Side chains of a minibinder on a GIY-YIG nuclease family protein

The surface covered by the binder ran from a largely hydrophobic patch near the target's N terminus, across a polar loop, and along a helix with exposed glycines and charged residues at its far end. The target was a GIY-YIG nuclease family protein from Acidobacteriota, and the binder was a three-helix miniprotein of 65 residues. All structures here were computed, and the changes in binding estimated from them have not been checked by experiment.

The target sequence was: MDSPFDRKAALRAYKERKVRSGIYGIRLKATGRTWPGSANDLDATRNGQWGVLNEGRHLAKDLQAEWTRLGQDAFEYVVLEVLEPCASPLVLKETLKERKAAWAQRLGGAGEGGR

The starting binder was: SKEIEELLKGIKEKFKELFPSKEEGEELFNEGLEMISEQGFEDPMELVDHMQDFYLFVKKLKANQ

This is the structural model for those sequences.
Amino acid sequence: MDSPFDRKAALRAYKERKVRSGIYGIRLKATGRTWPGSANDLDATRNGQWGVLNEGRHLAKDLQAEWTRLGQDAFEYVVLEVLEPCASPLVLKETLKERKAAWAQRLGGAGEGGR
Amino acid sequence: SKEIEELLKGIKEKFKELFPSKEEGEELFNEGLEMISEQGFEDPMELVDHMQDFYLFVKKLKANQ
């Protein structure tokens, strides 16, 4: 007889999982073009982003168009910055916003022709 | 947004498929959504990302059962 699935244990285990917060990029390997994002949990976000992109439903239309055209193997998930552990959710949220903006500027402005 | 709601609905259907009882899967989806929503994300898409990750987490737990 299989044991019943313990939903409360699963919820507790997920809530207590170790996480790394930070800034990620979805990078097109051939060109290095990188779409940045922020994540409370970098691993969870990778799983979500790949799932949504593979379903054709990503909100960044230009990324979705390239993904659909080229396929998932043309892209890689890169961790751009891992934040120090932070107990304050509000501070974490504001820090992620600031760091994403800094990375977006760096990626969009640095060394690219035709800007 | 409606796009986020539709993505969450798709994940709910995945939870319902994990269990012989669709009610058990839906209950776990709702419990996970409540727990994860309390985190307060800067980008509402992170809610979808976490719900998808939770689905994969549960799927792995069930496969090991």

The binder's third helix supplied much of the interface, reaching from target F5 and Y14 to the stretch between A44 and V52. Its second helix covered target R7, L11 and Y14, and its first met target E55, R57 and L59. A script chose the replacements, and each mutant was built on and compared with the baseline, the best design up to that point. Replacements were carried forward only when a mutant beat it.

The first mutant, D53N/K62L, was predicted to diminish binding. On the binder's third helix, D53 had hydrogen-bonded to target Y14 and N47. Asparagine removed a negative charge near target D41, but kept only the bond to Y14, which may have been a poor exchange. Binder position 62 touched target F5 as either lysine or leucine.

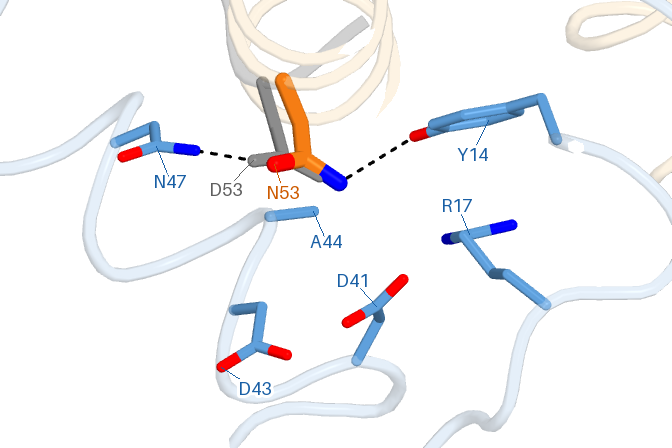
D53N is shown with the old side chain in gray, the new one in orange, and target residues including Y14, D41 and N47 in blue. Only one of the repeated predictions is pictured each time, with dashes for its possible hydrogen bonds; the text goes by what most predictions agree on, which may be fewer bonds.

E24F/D53I/F57I left predicted binding about the same. Binder F24 lay against target D2, F5 and R7, where glutamate had made scant contact, and I57 still met target A13 and Y14. Binder I53 gave up the aspartate's hydrogen bonds and rested on target Y14, R17, D43 and A44. Added packing may have offset the lost bonds, although the whole binder also shifted.

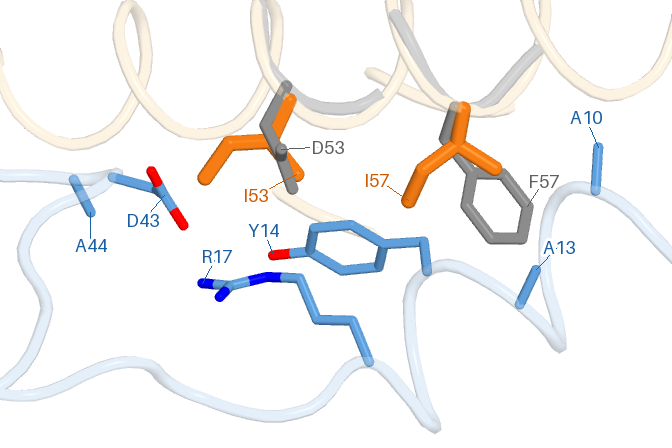
D53I and F57I appear near target A13, Y14 and R17, with the old binder laid onto the new pose.

For E27Y/E42F/H50D, the prediction was diminished binding. Tyrosine at binder position 27 lost a salt bridge to target R7, while F42 stayed against target K93. Binder D50 kept a backbone hydrogen bond with target Y14 but lost the histidine's contacts with target D41 and A44. Placing another acid near D41 may have added repulsion.

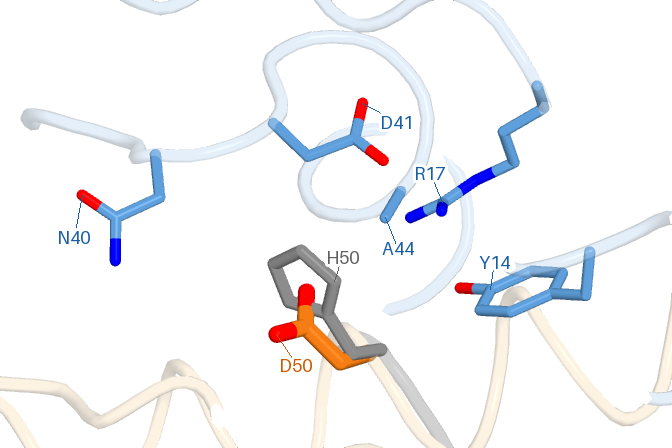
H50D is shown with target Y14, D41 and A44.

M35L/I36R/V48A made no appreciable difference to predicted binding. On the binder's second helix, L35 no longer reached target L11, and R36 left target Y14 to sit near the similarly charged target R17. Binder V48 had only grazed the surface. New contacts elsewhere, including binder F57 against target R17, may have compensated.

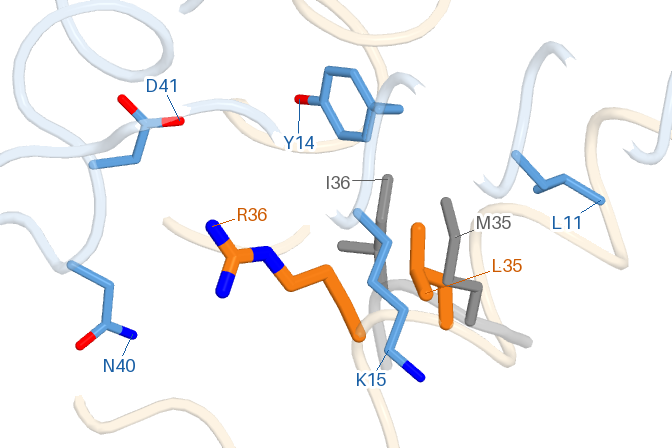
M35L and I36R are shown beside target L11, Y14 and K15.

Binding was predicted to diminish with E24W/E46T/D53Y. Binder W24 leaned on target F5 and R7, and Y53 spread over target Y14, R17 and nearby residues. However, the hydrogen bonds of binder D53 disappeared, as did the one from binder E46 to the backbone of target N40. The extra aromatic surface apparently did not repay those losses.

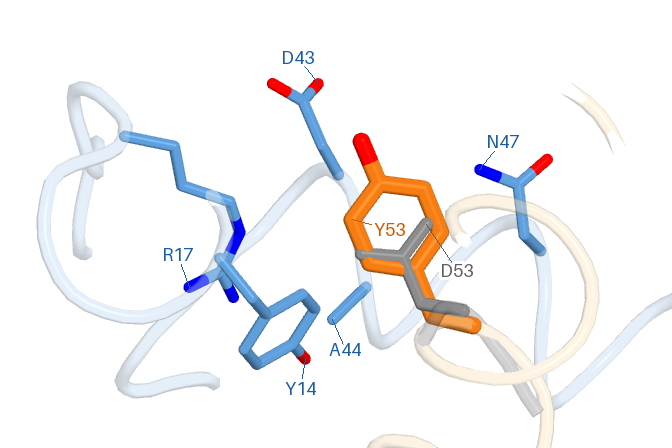
D53Y is shown among target Y14, R17, D43, A44 and N47.

L7H/F19Q/E31W was predicted to diminish binding sharply. In the baseline, binder L7 lay against target R57, F19 against target F5, and E31 formed a salt bridge with target R7. The mutant could not be placed reliably on the target, so there were no new contacts to explain the loss.

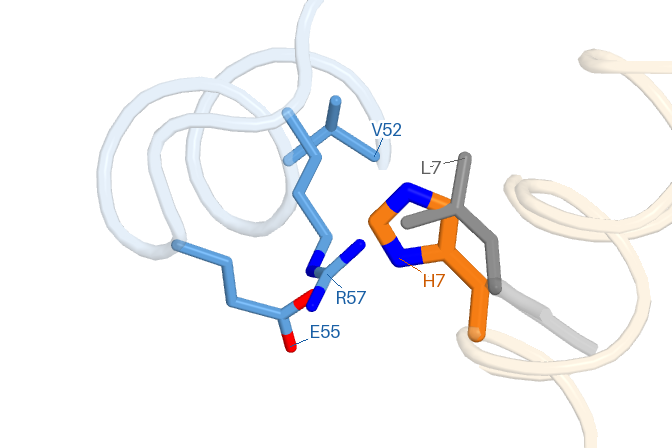
L7H is shown with target V52, E55 and R57.

K14Y/D53Y diminished predicted binding. On the binder's first helix, K14 had paired with target E55, whereas tyrosine found no lasting partner. Binder Y53 again exchanged hydrogen bonds for broader packing. Both replacements removed a polar interaction, and either could have been responsible.

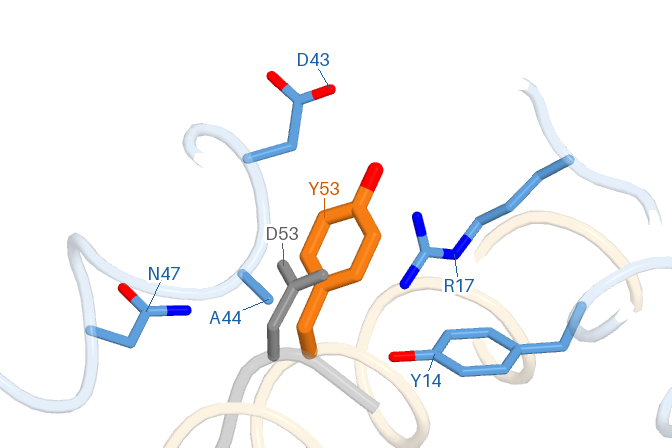
D53Y appears beside target Y14, R17 and N47.

With F19S/E27F/L61Y, binding was also predicted to diminish. Near the binder's C terminus, Y61 kept the leucine's contacts with target F5 and A10 and added A9 and A13. But binder S19 let go of target F5, and F27 could not replace the salt bridge to target R7. Those losses probably outweighed the gain.

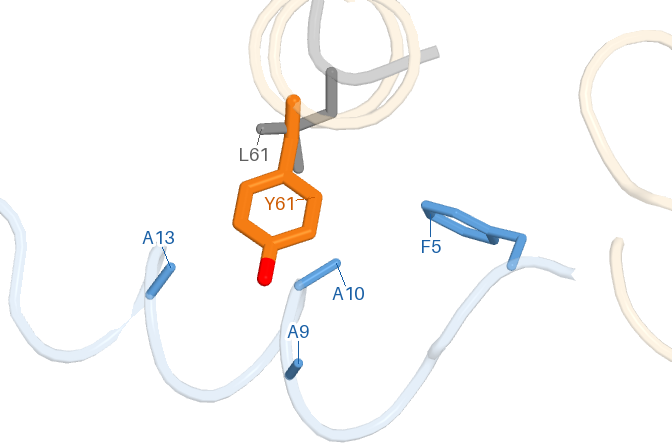
L61Y is shown with target F5, A9, A10 and A13.

Predicted binding held roughly level with M35F/E46H. Binder F35 touched only target K15, where the flexible methionine had also reached L11 and Y14. At binder position 46, histidine moved the hydrogen bond from the backbone of target N40 to that of S38, perhaps preserving a useful anchor. The starting design remained the baseline.

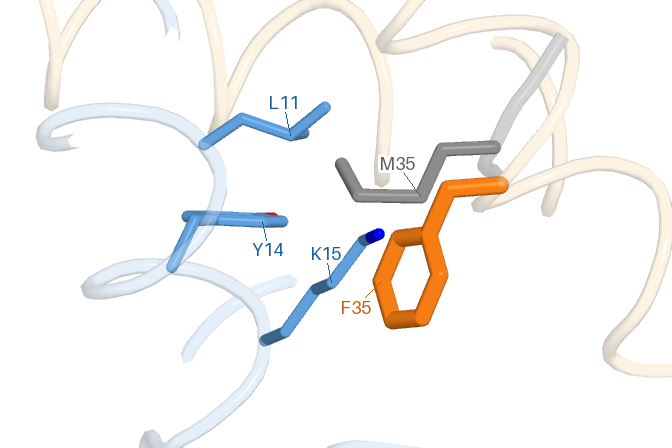
M35F is shown near target L11, Y14 and K15.

G10E/D49F was predicted to boost binding greatly, and it became the baseline. On the binder's third helix, D49 had touched target T45 and G48 and hydrogen-bonded to target Q49. Phenylalanine lay against all of these and extended to target V52 and H58. A glycine such as G48 leaves room on a helix surface, which plausibly suited a flat ring. On the binder's first helix, E10 added a salt bridge to target R57, despite the nearby negative charge of target E55. The two contributions could not be separated.

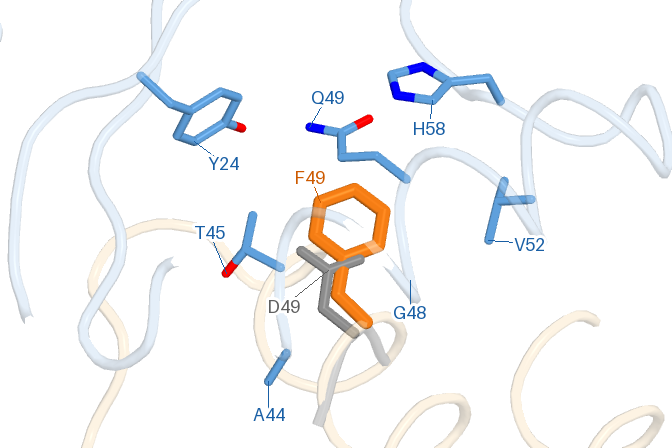
D49F is shown with target T45, G48, Q49, V52 and H58.

Against this baseline, F49L/D53N was predicted to diminish binding severely. Binder L49 retained target G48 and Q49 but fell short of T45, V52 and H58, while binder N53 lost the bond to target N47. Although both replacements could have contributed, the shrunken footprint suggested that position 49 needed size as well as hydrophobicity.

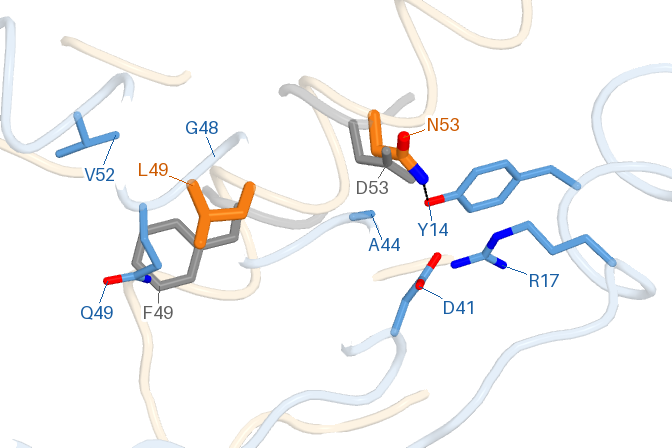
F49L and D53N are shown with target Y14, A44, G48 and Q49.

E10G/D53N diminished modeled binding. Restoring the binder's glycine removed the salt bridge to target R57, and the pairing of binder K14 with target E55 also went. Binder N53 once more failed to bond to target N47. New hydrogen bonds from binder H50 to target Y14 and R17 were apparently not enough.

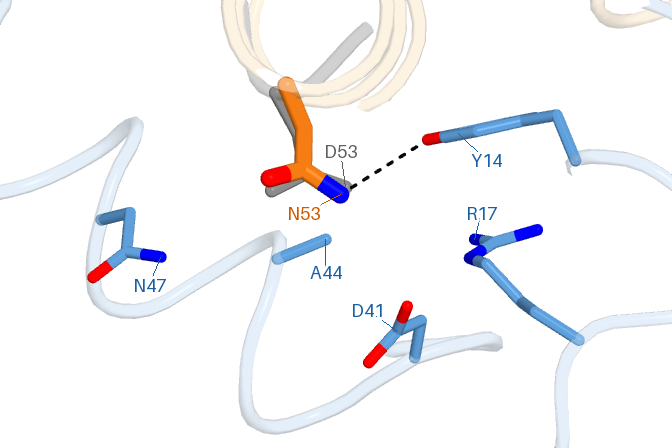
D53N appears among target Y14, R17, A44 and N47.

The prediction for E34D/D53G/K62L was likewise diminished binding. Binder position 34 stayed clear of the target, and L62 kept contact with target F5. Glycine at binder position 53 was the likeliest cause, since it erased the hydrogen bonds and nearly all the packing there. Glycine also tends to destabilize helices.

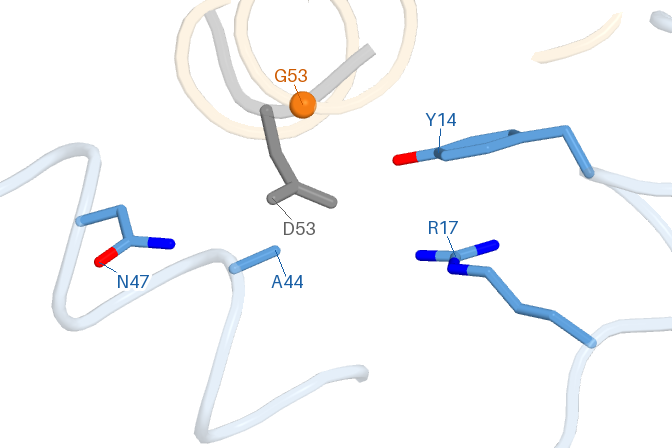
D53G is shown with target Y14, R17, A44 and N47.

F19L/L28M/K62L was predicted to boost binding, and all three replacements entered the baseline. Each position kept its partners: all touched target F5, and binder M28 also met target R7 and L11. Elsewhere, binder D53 gained a salt bridge to target R17, while binder K14 lost its bridge to target E55. A better hydrophobic fit around F5 was possible, but the contacts did not clearly explain the gain.

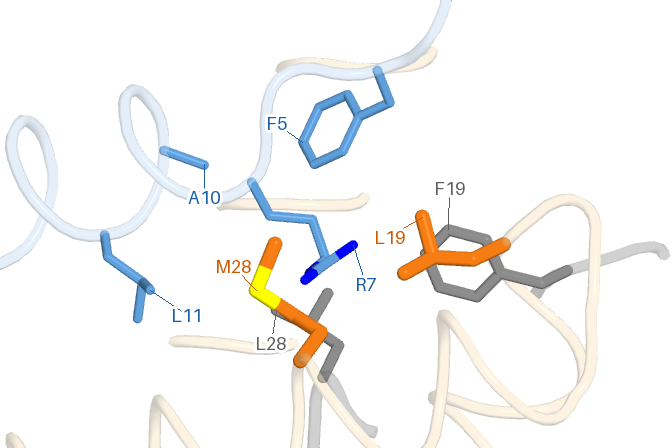
L28M and F19L are shown beside target F5, R7, A10 and L11.

Predicted binding diminished with M28L/Q39E. Binder L28 touched the same residues as methionine had. On the same helix, binder Q39 had hydrogen-bonded to target N40, whereas glutamate, which lacks the amide's donor group, only brushed it. That loss, or the disappearance of the bridge between binder D53 and target R17, may have mattered.

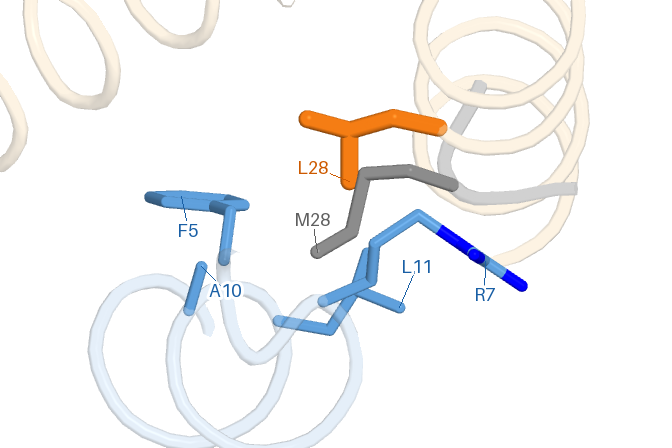
M28L is shown with target F5, R7 and L11.

E26K/M28L/I36M was predicted to leave binding essentially unchanged, so the baseline stood. Binder position 26 had no lasting contact in either form, and M36 met target Y14 as isoleucine had. Binder L28 retained only target R7, suggesting that methionine there was not indispensable.

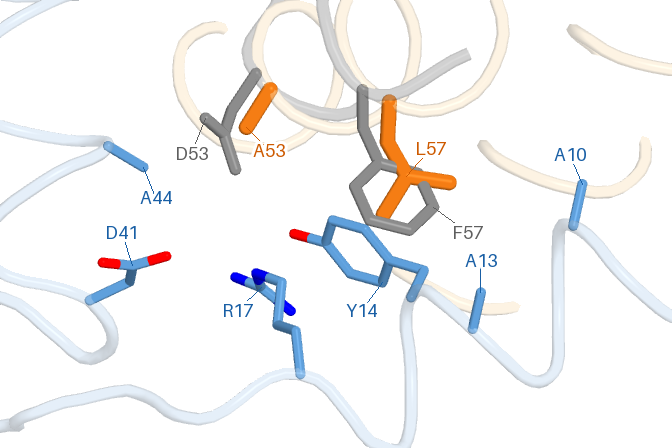
D53A and F57L are shown with target A13, Y14, R17 and A44.

The order of those last two items needs correcting: the mutant tested just before E26K/M28L/I36M, on the same baseline, was L19Y/D53A/F57L, and it was predicted to diminish binding greatly. Binder A53 lost the hydrogen bond to target Y14 and the salt bridge to R17, while binder L57 kept the phenylalanine's partners. Binder Y19 came away from target F5, as did binder M28, V58 and L61. Weakening both regions together plausibly explained the size of the drop.

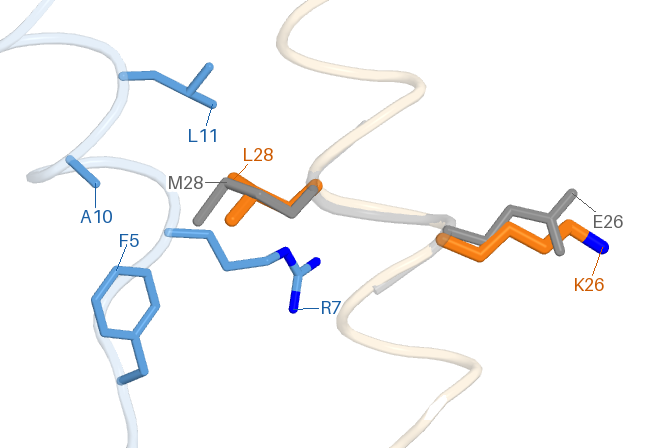
M28L and E26K are shown with target F5, R7, A10 and L11.

F41V/E46D was predicted to diminish binding steeply. In the binder loop before the third helix, V41 still touched target N40. Binder D46 kept the glutamate's charge but, being one carbon shorter, lost the contact with target A39 and the hydrogen bond to the N40 backbone. Binder Q39 also lost its bond to N40. Reach may have mattered, though the loss of the aromatic ring could have shared the blame.

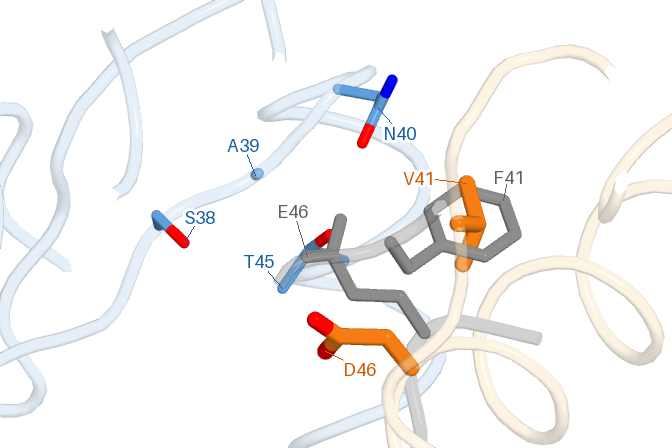
E46D and F41V are shown beside target S38, A39 and N40.

L19F/H50N/Q52Y was predicted to boost binding and was carried forward. Binder Q52 had no lasting partner in the baseline, but tyrosine lay across target G48 and G51 and hydrogen-bonded to E55, putting another ring over the glycines. Binder N50 kept the backbone hydrogen bond with target Y14 without bringing a negative charge near D41, and binder F19 still met target F5. The bridge from binder K14 to target E55 returned, while that from binder D53 to target R17 went. Y52 seemed the likeliest contributor, but it was never tested alone.

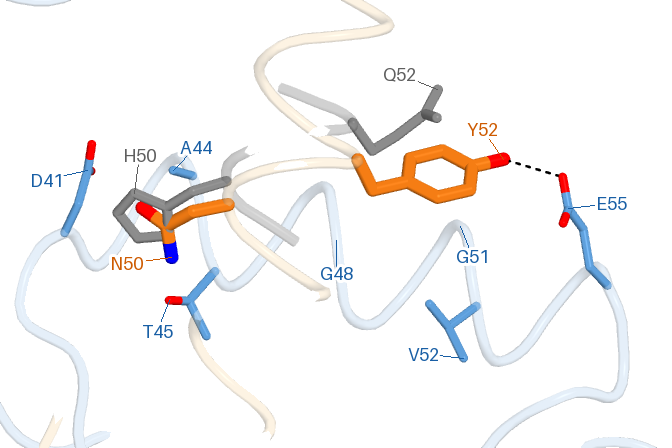
H50N and Q52Y are shown with target D41, G48, G51 and E55.

That mutant was the best design overall, with a confidently modeled interface and far better predicted binding than the start. Its net replacements were G10E/L28M/D49F/H50N/Q52Y/K62L, and its sequence was: SKEIEELLKEIKEKFKELFPSKEEGEEMFNEGLEMISEQGFEDPMELVFNMYDFYLFVKKLLANQ

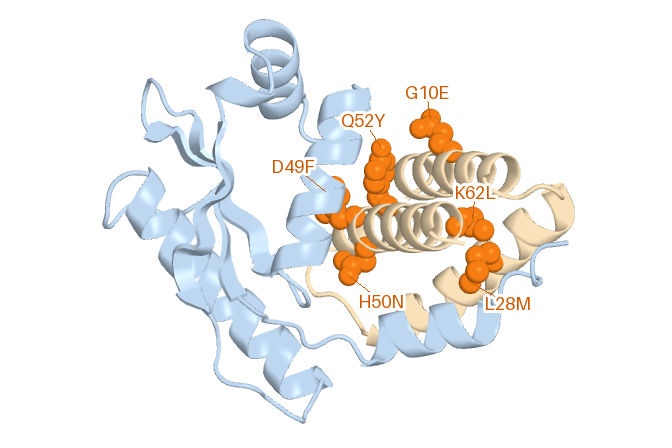
The final complex shows the target in pale blue, the binder in pale orange, and side chains that differ from the start as orange spheres.

The predictions favored an interface carried by the binder's third helix, with aromatic rings at positions 49 and 52 over target G48 and G51. They favored aspartate at binder position 53, bonding to target Y14 and N47. Every mutant that replaced it fell behind, except one with isoleucine that shifted position and drew level. Binder position 46 appeared to need a polar side chain able to reach the target backbone between S38 and N40.

Around target F5 and L11, the predictions favored hydrophobic residues at binder positions 19, 28, 58, 61 and 62. At the edges they favored complementary charges: binder E10 for target R57, K14 for target E55, and E31 for target R7. Because the replacements came in groups, these preferences remained inferences. The choices to avoid, on this evidence, were polar residues at binder position 19, short side chains at 46, a smaller residue in place of F49, an acid at 50, and giving up the hydrogen bonds of D53.